# Mutating a nanobody against a multiubiquitin domain-containing protein

The surface covered by the starting nanobody comprised a strand, the proline-bearing loops nearby and the end of a helix. It belonged to a multiubiquitin domain-containing protein from Propionibacteriales.

Target sequence: MITATTETQKGPKHEVNLDGDVQPWPNPTITVPEIRGLAGWGEDQPVVMVDLKTNDERDLREDEVIDLKPGRGFSKKVKFKRGAK

Starting nanobody: QVQLQESGGGLVQAGGSLRLSCAASGTISSNTLDGWYRQAPGKQREWVAGINGRGFTFYADFVKGRFTISRDNAKNTVFLQMNSLKPEDTAVYYCNREIAGLGDGDDPWGKGTQVTVSS

Predicted starting complex, target first:
Amino acid sequence: MITATTETQKGPKHEVNLDGDVQPWPNPTITVPEIRGLAGWGEDQPVVMVDLKTNDERDLREDEVIDLKPGRGFSKKVKFKRGAK
Amino acid sequence: QVQLQESGGGLVQAGGSLRLSCAASGTISSNTLDGWYRQAPGKQREWVAGINGRGFTFYADFVKGRFTISRDNAKNTVFLQMNSLKPEDTAVYYCNREIAGLGDGDDPWGKGTQVTVSS
């Protein structure tokens, strides 16, 4: 544990990209239930993390704590597209 | 300018309750996050609870069900109901309102309201 300096900081310093909808968030980390609540998704909705540069997706576990970093977004886990070429 | 005024603090014995209020100006949008923060002497200001523009609520782990955030939209007022208070809850409590994506950097903090919990 690192002893932090005593600098006072203003409110939320982080943002969460939720399928393109950007919301403020007060912590450097977020959990899957928090993502659902912030997005207004259902309690059982599976969530994926999306690398916004590559579009790679990763399924998130229910007990995961995720660091908020630039280039990360979150989406509902969706079915395959119908009629894929 | 958005203005925020905290009230409701005071001295209470351990195990007691207080209800804090935050009167705000301005409008609530879908990307608004209202929050309560606290700062004890010699410590960093820490987040306590939040309520977003859609009414979803969030709590820091140390709250453990003892505090409840709510908002009365008609009065543009955010509340923090604090139950089962402990001496370690002693701090100045502040409210804050953030809106994502606007980029306005003027997030004023008020004077806060002192909460003191005696053993």

All structures and outcomes here were predicted by computer, and none was tested experimentally. Numbering runs sequentially along each chain and follows no antibody scheme. Residues belong to the binder unless identified as the target's.

At the start, L33 in CDR1 lay across target P24, W25 and P26. In CDR2, F56 and F58 covered the helix end around target G37, while R54 formed a salt bridge with target D21. E98 and A100 in CDR3 both touched target P24.

## Round 1: F56→W/F58→Y/G101→Y

The predicted effect of F56→W/F58→Y/G101→Y on affinity was strongly detrimental. F56 had rested on target G37 and G40, F58 had met target W25, G37 and L38, and G101 had grazed target E15. Larger rings may have crowded these sites, but the variant had no reliable pose to inspect. The starting design remained the running best.

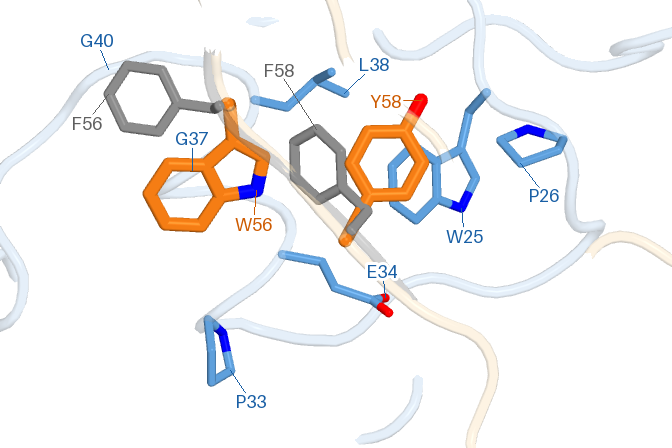
F58→Y and F56→W overlaid on the earlier pose near target W25, G37 and L38, with old side chains gray, new ones orange and target residues blue. Each close-up shows one of several predicted models, with close polar atoms joined by dashes; the text goes by what most predictions agree on, which may be fewer bonds.

## Round 2: E98→L/A100→Y

With E98→L/A100→Y, predicted binding improved greatly. E98 had lain against target P12 and P24, whereas L98 contacted target K13, P24 and P26. Y100 kept alanine's contacts with target V22 and P24 and exchanged target Q23 for E15. Leucine plausibly suited the nonpolar proline rings better than a carboxylate, which is costly to shield from water, although neither mutation was tested alone. Both were carried forward.

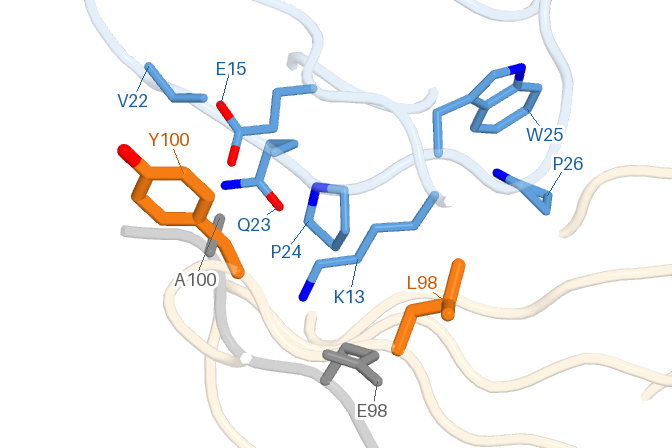
A100→Y and E98→L beside target K13, V22, P24 and P26.

## Round 3: L33→Y/F56→Y/L102→I

Modelled with the target, the L33→Y/F56→Y/L102→I variant seemed a far weaker binder and was dropped. L33 had covered target P24 to P26, F56 had covered target G37 and G40, and L102 had made a backbone hydrogen bond to target K13. Tyrosine may have been too bulky at position 33, but no dependable complex emerged to show this.

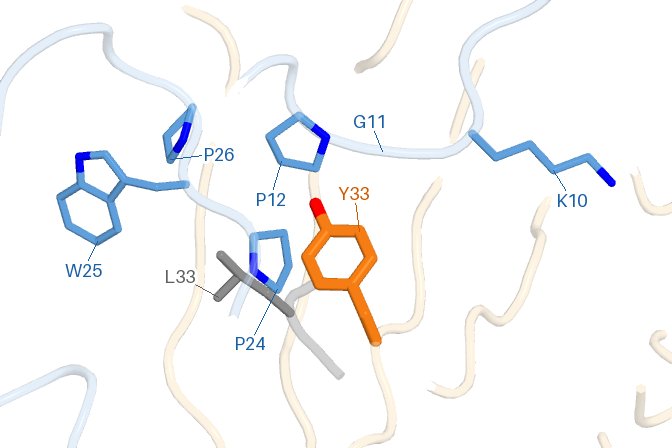
L33→Y near target P24, W25 and P26.

## Round 4: R54→S/D107→Q

Swapped into the running best, R54→S/D107→Q severely impaired computed binding and was not kept. R54 had paired with target D21 and hydrogen-bonded to the backbone of target L38, while D107 had made a backbone hydrogen bond to target K10. The new pose was uncertain, but a short, neutral serine could not have preserved the salt bridge, a likely cost.

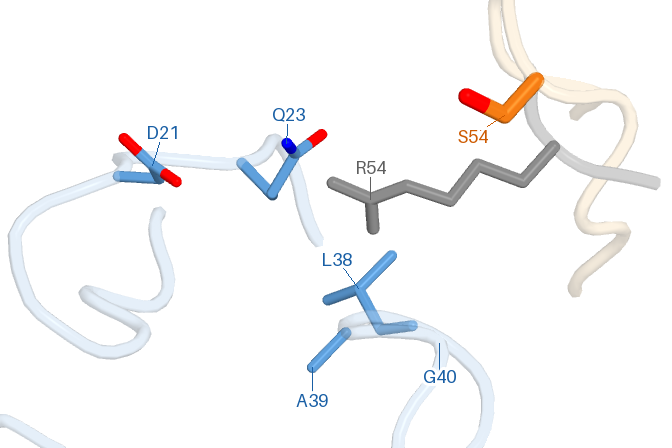
R54→S near target D21, L38 and A39.

## Round 5: F58→W/Y59→E/L98→I

The predicted verdict on F58→W/Y59→E/L98→I was a badly impaired binder, so the running best stood. The variant could not be placed with confidence. Reshaping F58 and L98 may have spoiled their fit around target P24, W25 and P26. Y59 had only brushed target E34, where another glutamate risked repulsion.

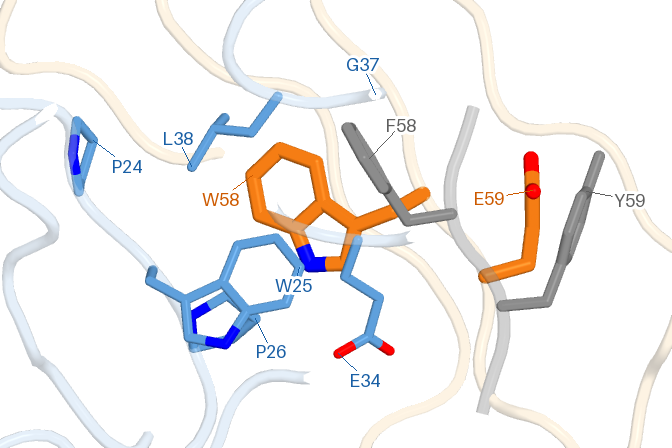
F58→W and Y59→E near target W25, E34 and L38.

## Round 6: N31→K/F56→Y/Y100→V

N31→K/F56→Y/Y100→V was a gain for predicted binding and became the running best. N31 had hardly reached the target, but K31 formed a salt bridge with target D21 and a hydrogen bond to the backbone of target V22. Y56 retained target G37, and V100 lay along target V22 to P24.

The pose shifted, adding a salt bridge from D107 to target K13 and a backbone hydrogen bond from G101 to target E15. Better charge pairing probably outweighed some lost proline contacts, though no single mutation could be credited.

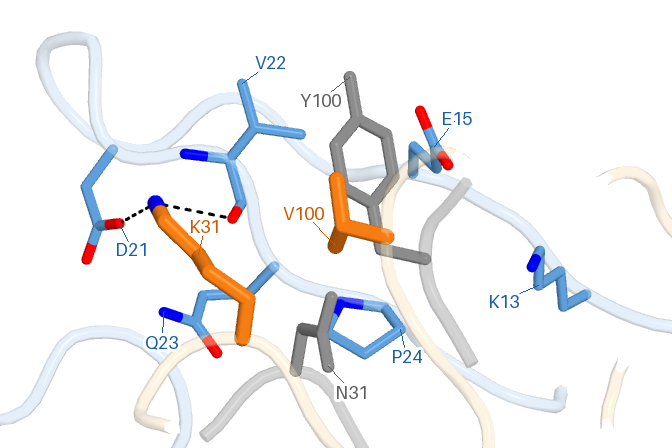
Y100→V and N31→K along target D21, V22, Q23 and P24.

## Round 7: Y56→Q/L102→Y

The expected effect of Y56→Q/L102→Y on affinity was very harmful, and the pair was discarded. Q56 replaced ring packing on target G37 with a hydrogen bond to its backbone. The binder moved, and both position 102 and I99 lost their backbone bonds to target K13. One new polar contact apparently could not repay those losses.

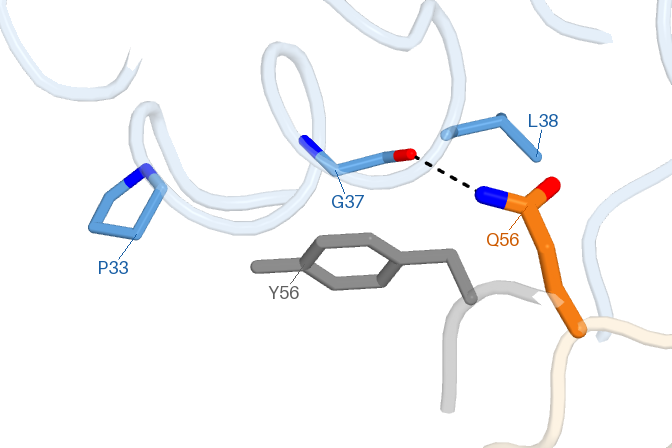
Y56→Q beside target P33, G37 and L38.

## Round 8: T32→V/L33→Y/L98→E/L102→I

With T32→V/L33→Y/L98→E/L102→I, modelled binding worsened sharply, and nothing was retained. T32 had been marginal, but L33 and L98 had both pressed on target P26, and L102 had bonded to target K13. Returning a charge to the proline patch was one plausible cause, though there was no trustworthy pose to support it.

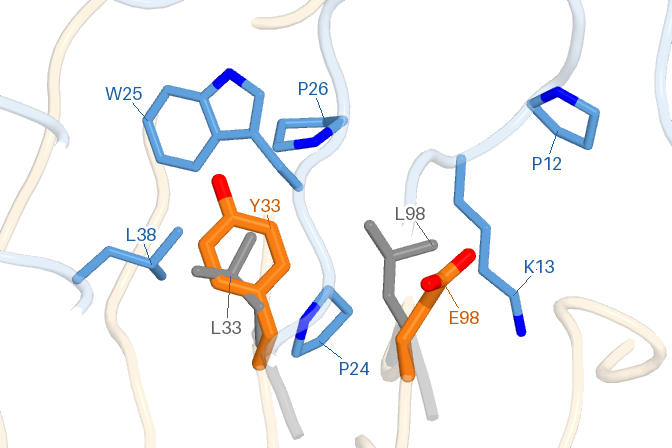
L98→E and L33→Y overlaid on the earlier pose near target K13, P24 and P26.

## Round 9: L33→E/L98→I/D107→F

The L33→E/L98→I/D107→F variant appeared a much weaker binder in the model and was set aside. It found no convincing placement. Chemically, E33 brought an acid to a position that had touched target P26, I98 moved a branch closer to the backbone, and F107 removed the charge that had paired with target K13. Any of these could have contributed.

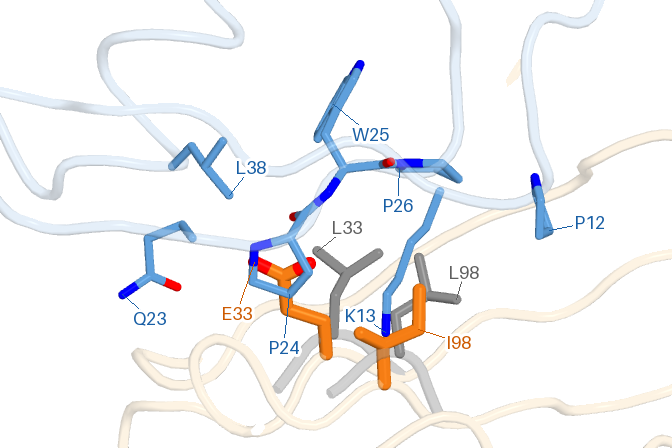
L98→I and L33→E overlaid on the earlier pose near target P24, W25 and P26.

## Round 10: T32→E/L33→F/F58→Y/L102→V

Introduced into the running best, T32→E/L33→F/F58→Y/L102→V greatly reduced predicted binding and was rejected. The contacts did not explain this. F33 spread over target P24 to P26, V102 kept the bond to target K13, and E32 stayed peripheral. Y58 traded some helix packing for hydrogen bonds to the backbone of target E34 and L38.

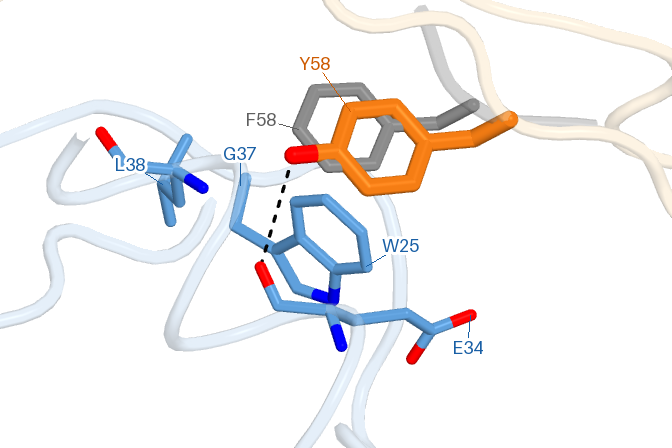
F58→Y among target W25, E34, G37 and L38.

## Round 11: L33→I/G101→K/G103→D

For L33→I/G101→K/G103→D, the computed verdict was a poorer binder, leaving the running best unchanged. In a shifted pose, I33 touched target P24 and W25 instead of P26. Neither K101 nor D103 held a steady contact, and the backbone bond to target E15 vanished, as did the salt bridge from D107 to target K13. Glycine at 101 may have allowed a loop shape that lysine disfavored.

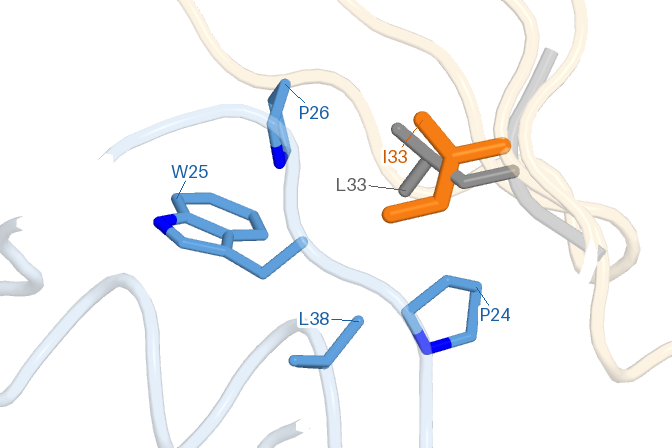
L33→I beside target P24, W25 and P26.

## Round 12: L98→W/V100→A

L98→W/V100→A was a large loss for predicted binding and went no further. W98 reached target H14 and E15 but left target P26, and A100 touched only target P24. As the pose moved, I99 and L102 lost their backbone bonds to target K13, suggesting that the large indole had displaced CDR3.

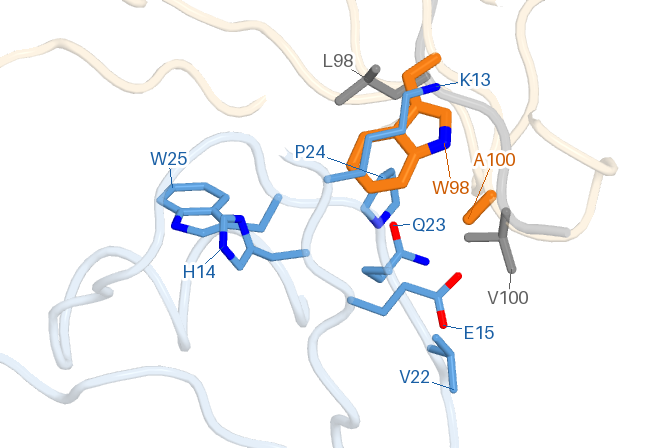
L98→W and V100→A near target K13, H14, E15 and P24.

## Round 13: F58→M/V100→M/D104→Q

The modelled effect of F58→M/V100→M/D104→Q on affinity was heavily detrimental, and the running best stayed. M58 kept target W25 but gave up phenylalanine's contacts with the helix. M100 reached target E15, and Q104 moved from target P12 to G11 and K13, while G101 lost its bond to target E15 in the altered pose. Uncovering the helix was a likely cost.

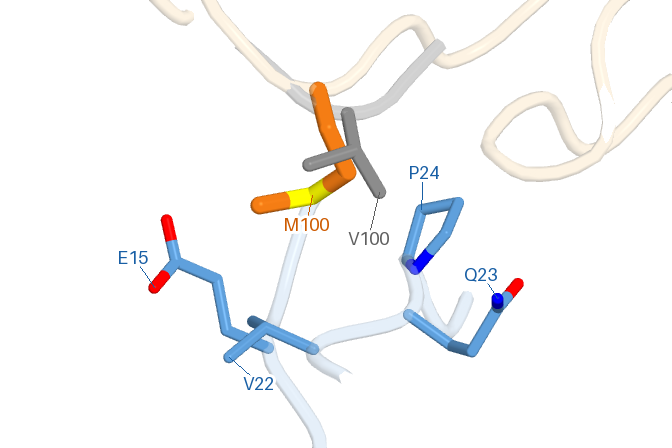
V100→M near target E15, V22, Q23 and P24.

## Round 14: T32→S/Y56→F/V100→A/G103→D

With T32→S/Y56→F/V100→A/G103→D, predicted binding improved, and all four mutations were carried forward. Their own contacts explained little: S32 and D103 remained marginal, F56 stayed on target G37, and A100 kept target V22 and Q23 but left P24. Elsewhere, N52 gained a possibly helpful hydrogen bond to the backbone of target G37. A100 and D103 had each appeared in a losing variant, a reminder that a combination's result need not apply to each member.

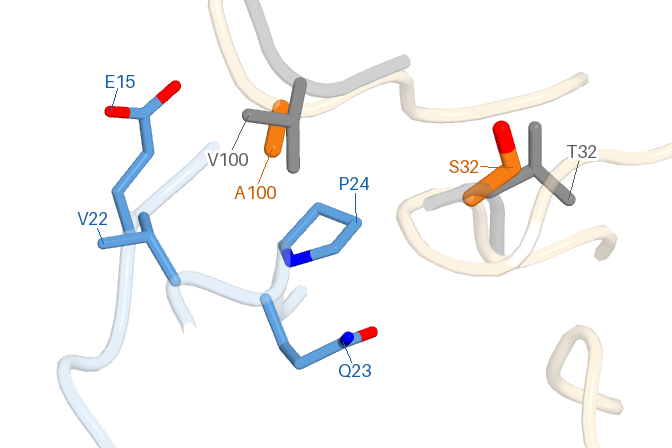
V100→A and T32→S beside target V22, Q23 and P24.

## Round 15: L33→V/F58→L/D103→V/D104→N

In the modelled complex, the L33→V/F58→L/D103→V/D104→N variant looked a far weaker binder and was dropped. V33 touched only target P24, L58 touched only target W25, and S30 lost its backbone bond to target Q23. V103 stayed peripheral. New hydrogen bonds from N104 to the backbone of target G11 and K13 seemingly did not offset the thinner hydrophobic packing.

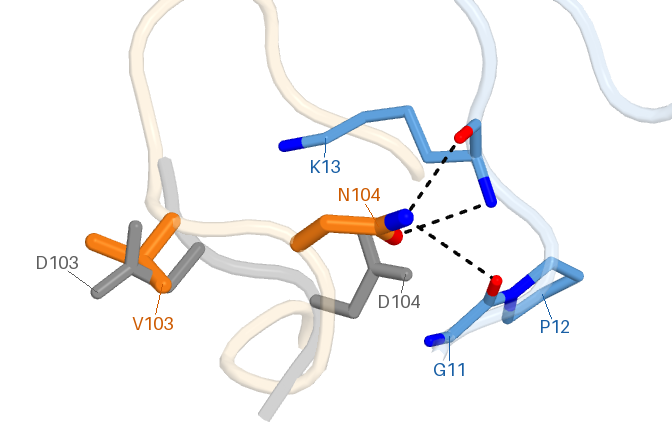
D104→N and D103→V near target G11, P12 and K13, with the old binder overlaid on the new pose.

## Round 16: L33→F/F58→W/L98→T/D104→A

Placed in the running best, L33→F/F58→W/L98→T/D104→A sharply impaired expected binding and was not adopted. It replaced three hydrophobic side chains that had surrounded target P24 to P26, and shortened one that had touched target G11 and K13. With no credible pose, their effects could not be separated.

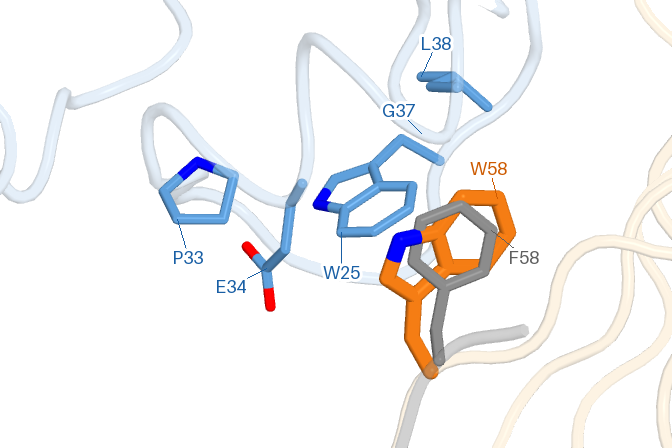
F58→W near target W25, E34, G37 and L38.

## Round 17: N52→L/I99→S/D104→E

The predicted verdict on N52→L/I99→S/D104→E was a weaker binder, which was not kept. L52 exchanged the hydrogen bond to target G37 for packing against target L38, S99 lost the backbone bond to target K13, and E104 merely skimmed target Q9 and K10. R54 also lost its salt bridge with target D21, so eroded polar contacts probably contributed.

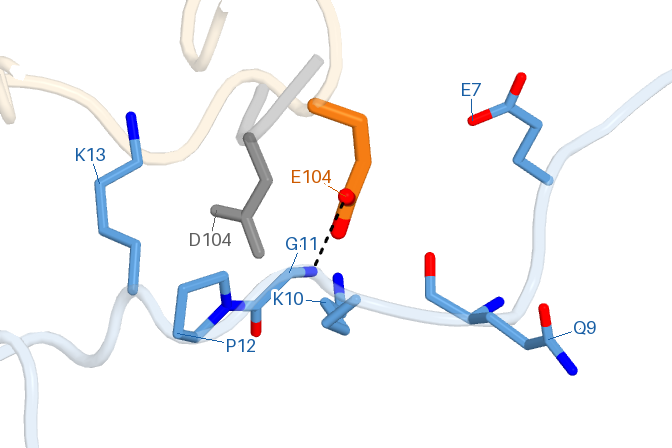
D104→E near target Q9, K10, G11 and K13.

## The final design

The round 14 design was the best overall, with a confidently modelled interface and far better predicted binding than the start. Its net mutations were N31→K/T32→S/E98→L/G103→D, since positions 56 and 100 had returned to their original residues.

Final nanobody: QVQLQESGGGLVQAGGSLRLSCAASGTISSKSLDGWYRQAPGKQREWVAGINGRGFTFYADFVKGRFTISRDNAKNTVFLQMNSLKPEDTAVYYCNRLIAGLDDGDDPWGKGTQVTVSS

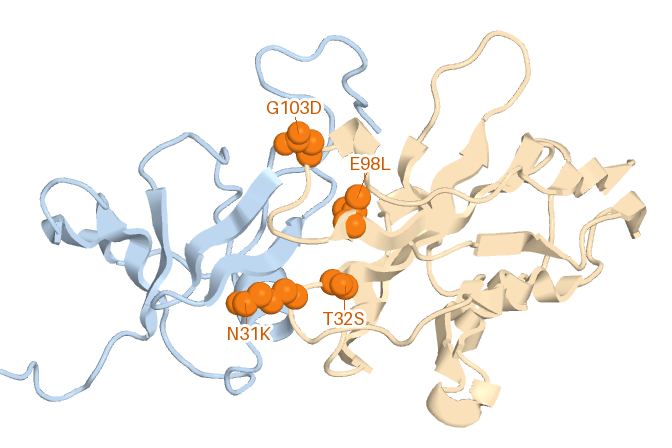
The final complex, with the target pale blue, the binder pale orange and side chains that differ from the start as orange spheres.

## What this target wanted from a binder

The predictions favored a closely fitted hydrophobic center: leucines at 33 and 98 against target P24 to P26, phenylalanine at 58 between target W25 and the helix, and phenylalanine or tyrosine at 56 over target G37. Position 100 was more tolerant, with tyrosine, valine and alanine each appearing in an improved design.

Around that center, they favored complementary charges, with K31 and R54 at target D21 and D107 at target K13. They also favored a hydrogen-bond donor at 52 and a CDR3 shape that preserved backbone bonds from I99, G101 and L102 to target K13 and E15.

The changes to avoid were those that removed these charges, dislodged CDR3 or reshaped the center. Every variant that replaced L33, F58, L98 or L102 was predicted to bind worse, even with a similar side chain, although each carried other mutations too.